Redesigning a minibinder against an RNA 2',3'-cyclic phosphodiesterase

A leucine on one strand of the target sits amid a cluster of side chains from the starting binder. The target is an RNA 2',3'-cyclic phosphodiesterase from a Nitrospirota bacterium, and the binder is a helical protein of 65 residues. Nothing here is assayed: a model predicts every structure and every effect on binding.

Target sequence: MRVFISINLSDEVKGEISEFMNLLKSYDAPVRWVRPEGIHLTIKFLGEVERERVELIRESLSKDLTDTKPFSITLKGTGVFPDYRRPRVLWIGIEPSDNLLEVYNKTEDSLSNIGFKKETRPFRPHITIGRVKGQYGLDPVLREIRGHKSEEFGKIDVSGIHIMESLLRPEGAVYRSVYDLNFREGGSDG

Starting design: EIELTEEQVEIVEGLTFEEFKALLREWFKANGYNPDAVDDWTVNQYPFLYDDLDLLAFIAAKAAQ

Folding the sequences together gives this model.
Amino acid sequence: MRVFISINLSDEVKGEISEFMNLLKSYDAPVRWVRPEGIHLTIKFLGEVERERVELIRESLSKDLTDTKPFSITLKGTGVFPDYRRPRVLWIGIEPSDNLLEVYNKTEDSLSNIGFKKETRPFRPHITIGRVKGQYGLDPVLREIRGHKSEEFGKIDVSGIHIMESLLRPEGAVYRSVYDLNFREGGSDG
Amino acid sequence: EIELTEEQVEIVEGLTFEEFKALLREWFKANGYNPDAVDDWTVNQYPFLYDDLDLLAFIAAKAAQ
Repeated sequence: MRVFISINLSDEVKGEISEFMNLLKSYDAPVRWVRPEGIHLTIKFLGEVERERVELIRESLSKDLTDTKPFSITLKGTGVFPDYRRPRVLWIGIEPSDNLLEVYNKTEDSLSNIGFKKETRPFRPHITIGRVKGQYGLDPVLREIRGHKSEEFGKIDVSGIHIMESLLRPEGAVYRSVYDLNFREGGSDG
Repeated sequence: EIELTEEQVEIVEGLTFEEFKALLREWFKANGYNPDAVDDWTVNQYPFLYDDLDLLAFIAAKAAQ
């Protein structure tokens, strides 16, 4: 099964992202816009995973993230990959967060200890909002992306991480939560 | 607008990681992107690439050749 580790966004936050996406859609550019169910903050892609190993992943993450407390992150800025000369991916950024980086590092370490390859690139958290289908007609969208590079799009309350399955269907991806790891309020319960 | 056929879904789901990576490099080249930018990180976005049906249709067609 195809597996990834993510932080899910609330419907309220997805609504704020959708407002910006509706502005971008108004230019009728050659972009495939991400569906609401595809709006994720991904911590780690695991690729193809044996079903039996999913339980090991769950156990390892539960153990290694047991003391992690809820925190907030800020959606801020916009950009493209790989660059503005020939963009492929349009995205909303995330303001640097020591707490998010710690969750990322603990996830990498935890899964490395059970045989998953560690990521060697810097952690670059983002929310993909669209994928380019062609280069003609992009300029108005790219202008909006550049114009919002310092824009704040809201806050995400991070109360857990999720082990997600991705399934391919004729109409695209279907995503299912396999396991939800909820972070605990340590200050209120001791 | 497009949907994949069930055959195209089966072809894509049957690819190994390295097979998908090689075909993604071909797609990059065909679309004017640098194929050397395709690395494990790019391929590991696989679950979200499943929303890029134009890309997947290309990959399925190349894999069937």

That leucine is the target's L168. Each candidate makes substitutions in the baseline, the best binder so far, which is initially the starting design.

1. Problem: What's the binding verdict on D54N? Solution: Unfavorable, with weaker binding predicted. The binder's D54, in helix 4, forms a salt bridge with target R32. Asparagine keeps the size but drops the charge, and the model finds no convincing pose, which suggests that the charge matters. The baseline stays.

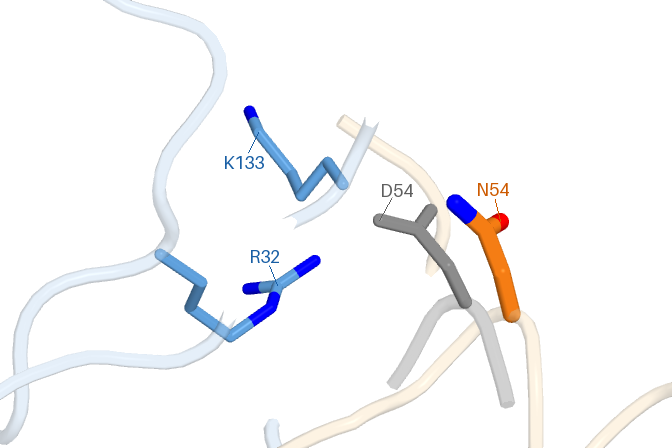
D54N beside target R32 and K133, with the old side chain gray, the new one orange and target residues blue. In every panel, a dashed line is a polar contact in that particular model; only those that persist from model to model count as bonds in the text.

2. Problem: Can you tell me whether V9A+D54E damages the interface? Solution: Yes, predicted binding suffers badly. V9, in helix 1, rests against target L168 and P170. Alanine offers less surface there, while glutamate keeps D54's charge on a longer arm. The complex cannot be placed reliably, and either substitution could be responsible. Neither is kept.

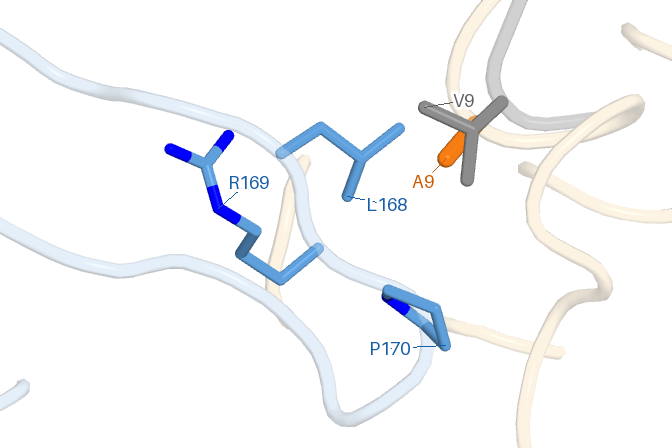
V9A with target L168, R169 and P170.

3. Problem: Is Y50V something I'd regret ordering? Solution: Probably; predicted binding gets worse. Y50, in helix 3, lies against target L168 and A173, whereas valine only grazes them and S166. The shorter side chain probably leaves this spot underfilled, so tyrosine stays.

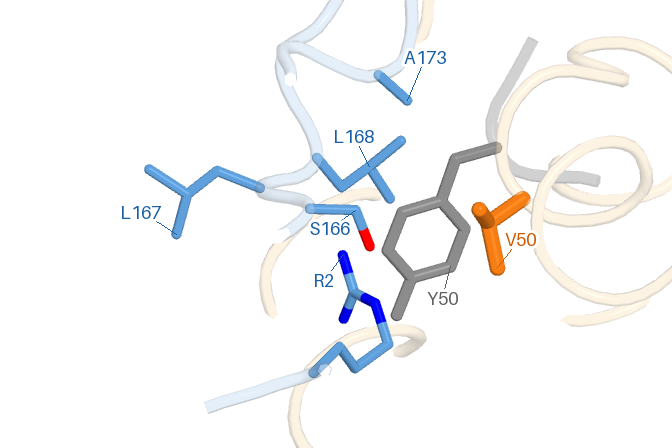
Y50V with target R2, S166, L167, L168 and A173.

4. Problem: Does E3K+L4W compromise recognition of the target? Solution: Yes, severely, the model predicts. In the binder's opening loop, E3 lies against target P170 and the like-charged E171, while L4 touches L168 and P170 and shares a backbone hydrogen bond with P170. Lysine might seem a better neighbor for E171, but the variant has no dependable pose. Tryptophan's bulk is a possible culprit. The pair is dropped.

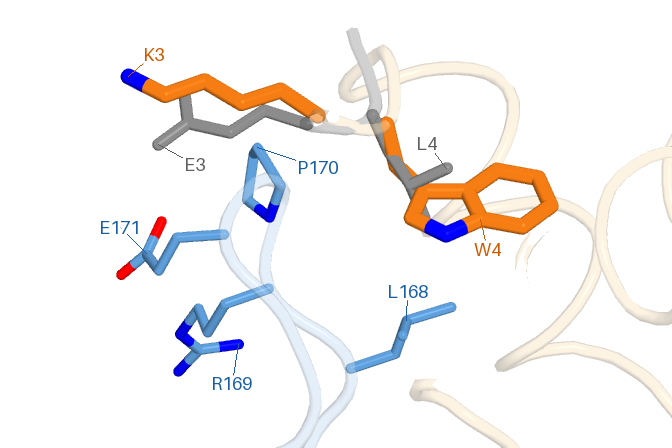
L4W and E3K with target L168, R169, P170 and E171.

5. Problem: Would D51E tighten or loosen the grip on the target? Solution: Neither, by the prediction. D51, in helix 3, pairs with target R35 and hydrogen-bonds to Y175 and the backbone of A173. Glutamate gives up those hydrogen bonds, keeps the salt bridge and adds a backbone hydrogen bond to R32. The retained charge may explain the tolerance. The baseline keeps D51.

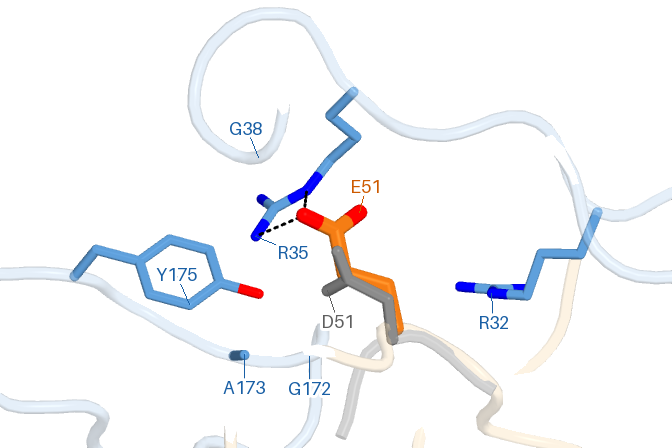
D51E with target R32, R35, G38, G172, A173 and Y175.

6. Problem: Is binding diminished in the L53P variant? Solution: Yes, it is predicted to be diminished. L53, in helix 4, contacts target R32 and E171, but proline reaches only R32. The binder's Y33 also loses its hold on target P87 and Q135. Proline's short reach and constrained backbone may both contribute. Leucine stays.

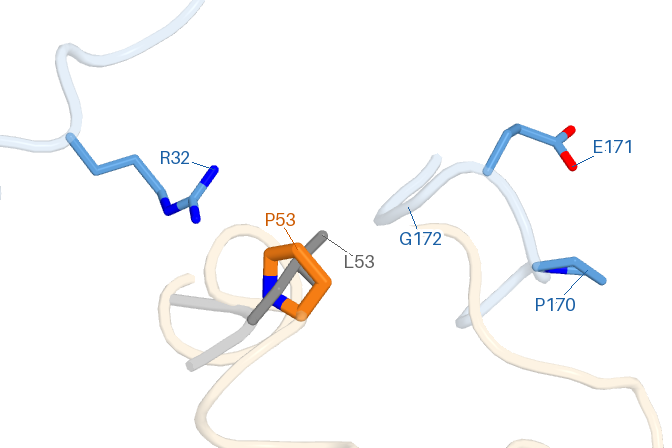
L53P with target R32, P170, E171 and G172.

7. Problem: What's the binding verdict on A37S+N44Y? Solution: Favorable, with stronger binding predicted. Binder position 37, in a loop, makes no lasting target contact as either residue. In helix 3, N44 touches target F45, while the larger tyrosine lies against G47. A glycine leaves room for a ring to approach, so Y44 is the likelier contributor, though it is not tested alone. This candidate becomes the baseline.

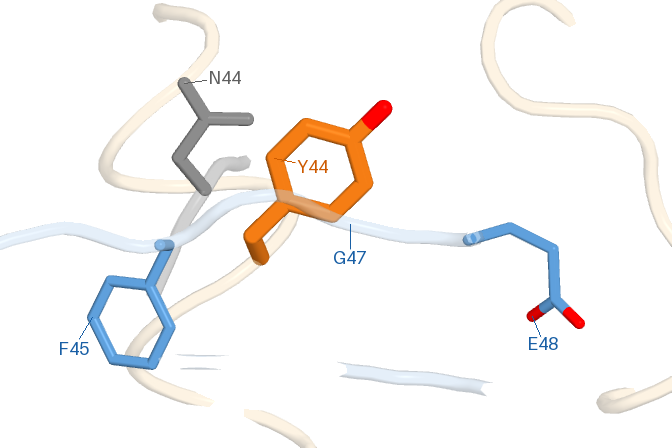
N44Y with the target's F45, G47 and E48.

8. Problem: Could you say whether F48E damages the interface? Solution: No, it is predicted to benefit binding. In this baseline F48, in helix 3, merely brushes target Y175. Glutamate hydrogen-bonds to H40, lies against H40 and T128, and makes a backbone hydrogen bond to R131. The pose shifts, and binder E13 gains a hydrogen bond to the backbone of target L168. This polar patch seems to suit an acid better than a loosely held ring. F48E is carried forward.

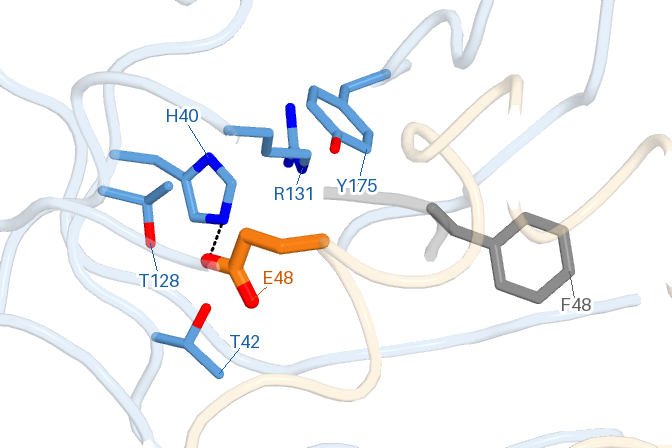
F48E with target H40, T42, T128, R131 and Y175, the earlier binder laid onto the variant's pose.

9. Problem: Is E13R+L53F something I'd regret ordering? Solution: Very probably; predicted binding gets far worse. E13, in helix 1, now pairs with target R2 as well as holding L168, and L53 touches target E171. Arginine could repel R2, and phenylalanine could crowd the E171 loop. No credible pose emerges to distinguish these explanations, and the baseline stands.

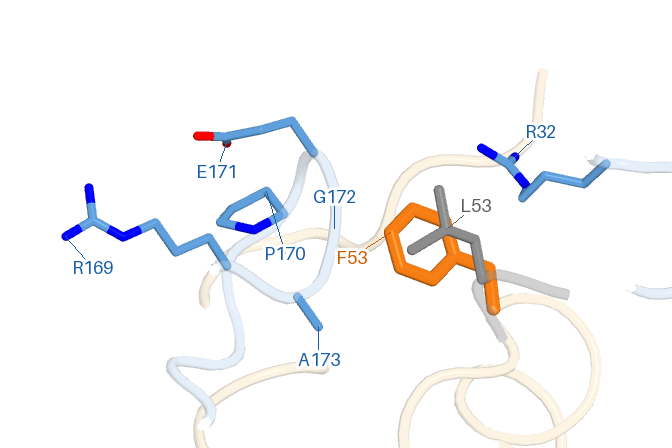
L53F with target R32, R169, P170, E171, G172 and A173.

10. Problem: Does V43Q+E48K compromise recognition? Solution: Yes, the predicted loss is large. V43, in helix 3, nestles against target E119 and R121, and E48 holds H40, T128 and R131. The variant has no trustworthy pose. Lysine brings positive charge near R131, a plausible clash, although glutamine at 43 may share the blame. Both are discarded.

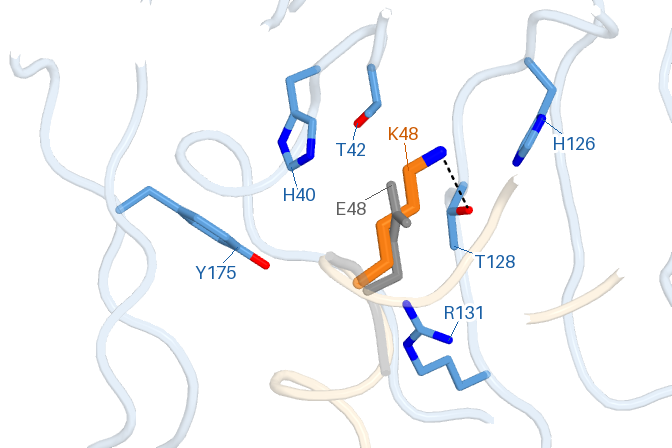
E48K with target H40, T42, H126, T128, R131 and Y175.

11. Problem: Would W41D+Q45D tighten or loosen the grip? Solution: Tighten it, the model predicts. In helix 3, W41 lies against target F81, P82, R88 and V89; aspartate keeps only R88 of these but forms salt bridges with R88 and R131. Q45 touches target F81 and V89 and hydrogen-bonds to H126 and T128; D45 retains V89 and T128 and also pairs with R131. Matching the arginines' charge apparently outweighs the lost packing, though the credit belongs to the pair. This is the new baseline.

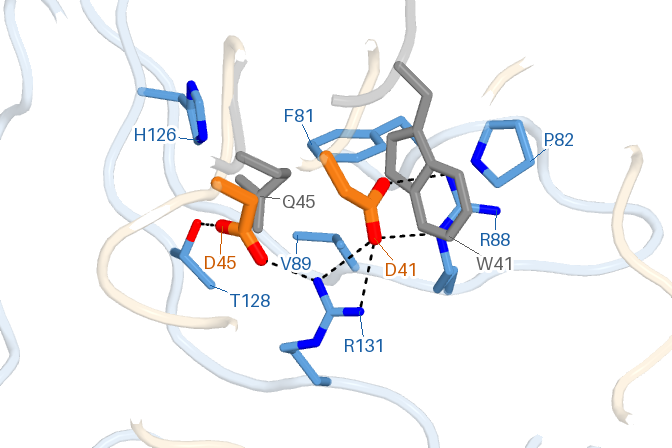
Q45D and W41D with target F81, P82, R88, V89, H126, T128 and R131.

12. Problem: Is binding diminished in the L4M+L53Y variant? Solution: Yes, greatly diminished in the prediction. L4 holds target L168 and P170, while L53 fits against R32, E171 and G172. With flexible methionine and bulky tyrosine, the model cannot settle on a pose. Leucine's shape may matter on either side of this target loop, and both leucines stay.

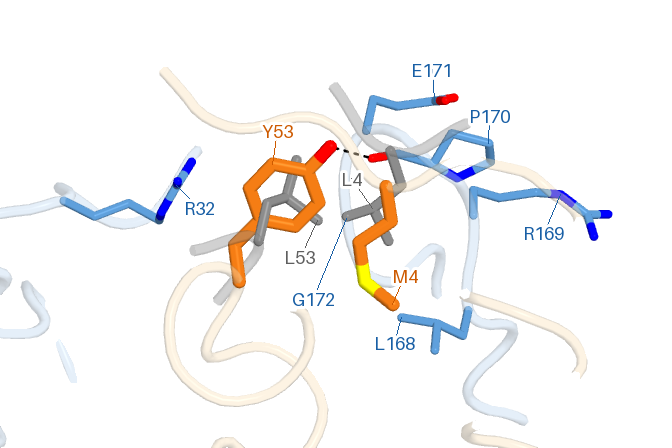
L53Y and L4M with target R32, L168, R169, P170, E171 and G172.

13. Problem: What's the binding verdict on E3Y+Y50E? Solution: Unfavorable, with much weaker binding predicted. Y3 touches target P170 and E171 just as E3 does. Y50 now rests on target R2; glutamate adds a salt bridge there, touches L168 and hydrogen-bonds to S166 and the A173 backbone. Those local gains do not explain the result, though binder D41 loses target R88 and nears the like-charged E119. The baseline is unchanged.

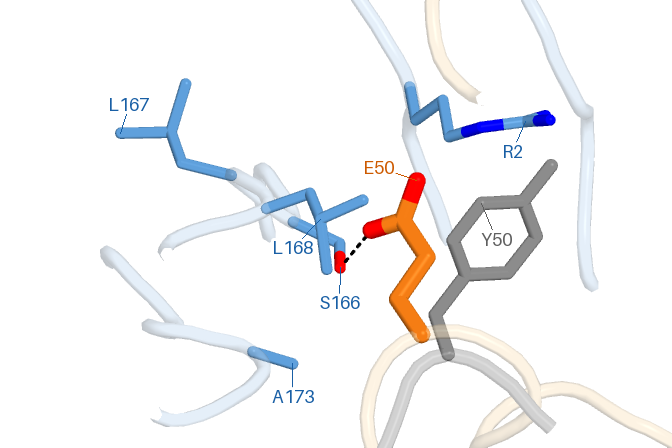
Y50E with target R2, S166, L167, L168 and A173.

14. Problem: Can you tell me whether D41G+D54K damages the interface? Solution: Yes, predicted binding suffers heavily. D41 pairs with target R88 and R131, and D54 now pairs with K133. Glycine removes one acid and may loosen helix 3, while lysine reverses the other's charge. Either could account for the lack of a reliable pose. Both aspartates stay.

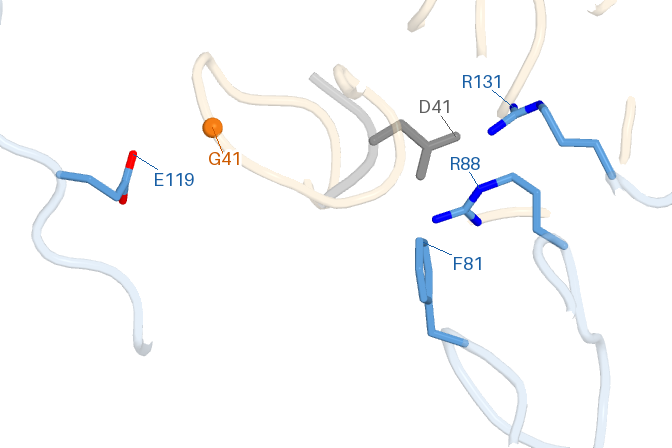
D41G with target F81, R88, E119 and R131, the variant laid onto the earlier design's pose.

15. Problem: Is E1Y+Y50Q something I'd regret ordering? Solution: Very probably; binding is expected to be far worse. The binder's terminal E1 pairs with target R32, whereas tyrosine finds no steady partner. Q50 trades Y50's contact with R2 for A173 and a hydrogen bond to S166, and binder D41 loses its bridge to R131. Lost charge pairing may be the cost. Neither substitution is adopted.

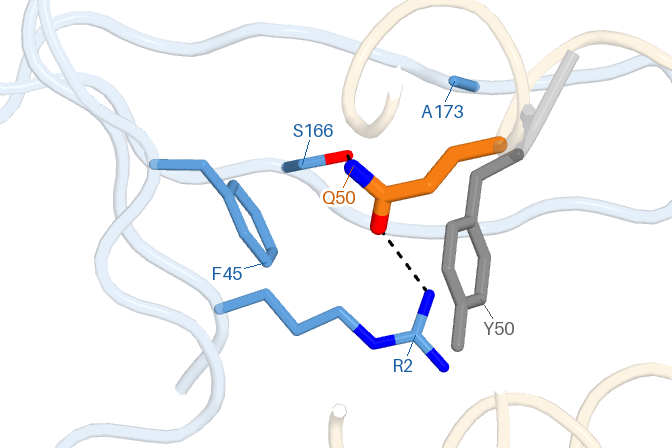
Y50Q with target R2, F45, S166 and A173.

16. Problem: Does W27I+L49G compromise recognition? Solution: Yes, predicted recognition is badly compromised. W27, in helix 2, leans on target R88, which isoleucine does not hold. L49, in helix 3, leans on R131, which glycine hardly reaches. The pose shifts and binder D41 lets go of R88. These arginines seem to need packing as well as charge partners. The baseline remains.

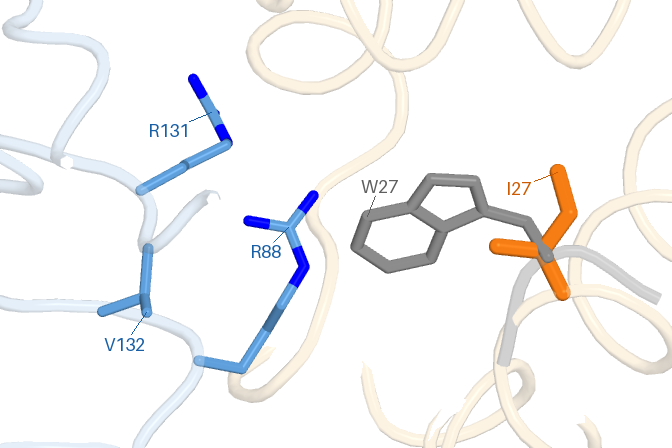
W27I with target R88, R131 and V132.

17. Problem: Would Y33D+P47R tighten or loosen the grip? Solution: Loosen it sharply, according to the model. Y33, in a binder loop, covers target R86, P87 and R88 and hydrogen-bonds to Q135 and the P87 backbone; aspartate offers only a salt bridge to R86. P47, in helix 3, fits against target F4 and Y175, whereas arginine ends up near the like-charged R2. The pose moves, probably reflecting lost packing and repulsion. The pair is set aside.

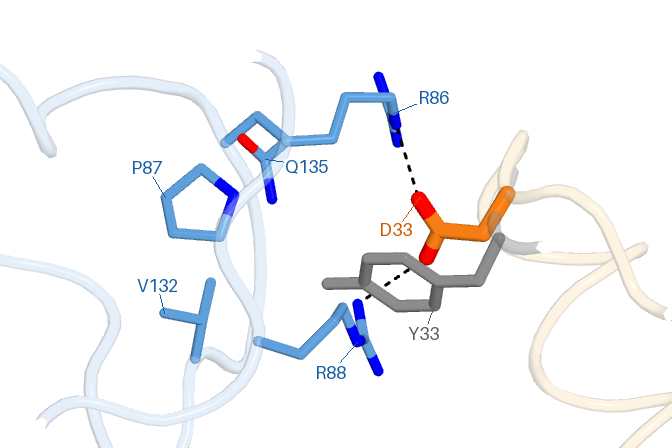
Y33D with target R86, P87, R88, V132 and Q135.

18. Problem: Is binding diminished in the D40M+L49Y variant? Solution: Yes, the predicted drop is large. D40, in helix 3, pairs with target R121, but methionine only skims P82. Tyrosine at 49 touches R131 as leucine does, while binder D41 loses its packing against R88. The missing salt bridge is a plausible cause, though the ring may also disturb the fit. Neither is kept.

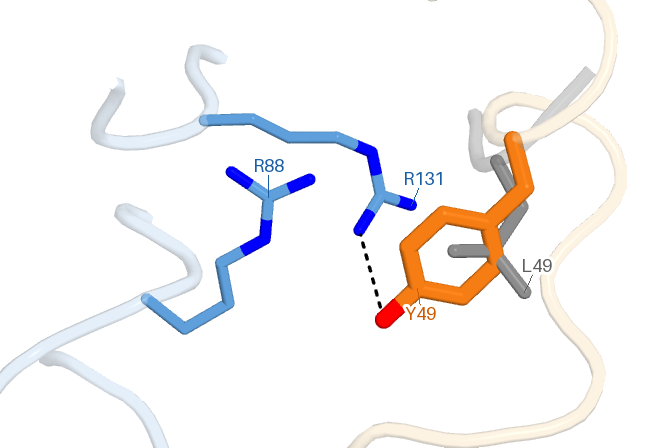
L49Y with target R88 and R131.

The best design overall is candidate 11, carrying A37S+W41D+N44Y+Q45D+F48E. It is predicted to bind far better than the start, with a confidently modelled interface.

Final design: EIELTEEQVEIVEGLTFEEFKALLREWFKANGYNPDSVDDDTVYDYPELYDDLDLLAFIAAKAAQ

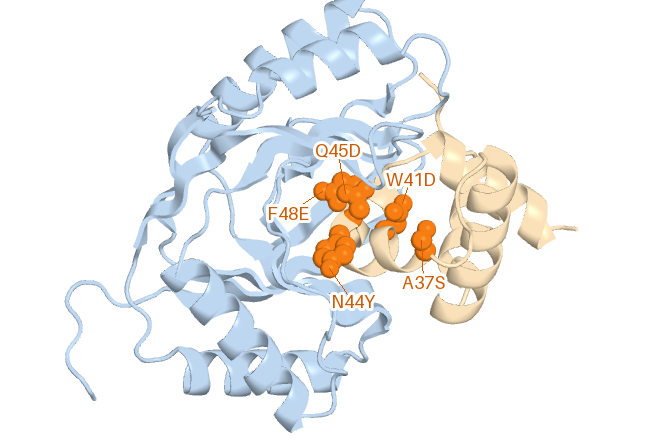
The whole final complex, with the target pale blue, the binder pale orange and side chains that differ from the start as orange spheres.

The predictions favor a binder that brings acids to this target's basic and polar surface. In helix 3, D41 and D45 meet target R131, D41 also meets R88, D40 meets R121, and E48 hydrogen-bonds to H40. Binder position 51 accepts either acid opposite R35. E1, E13 and D54 pair with target R32, R2 and K133 respectively.

They also favor well-fitted packing around those charges: binder L4 and V9 on target L168 and P170, L53 beside E171, and P47 against F4 and Y175. Aromatic rings suit binder positions 27 and 33 by R88, 44 by R121 and R124 in the final pose, and 50 by R2, with L49 supporting R131. Many of these preferences rest on paired substitutions, so they are tentative individually.

The changes to avoid, by these predictions, are positive charge near the target's basic residues, neutralizing binder D54, enlarging or replacing the leucines at 4 and 53, and trading Y50 or Y33 for something smaller, even when the trade brings a new salt bridge.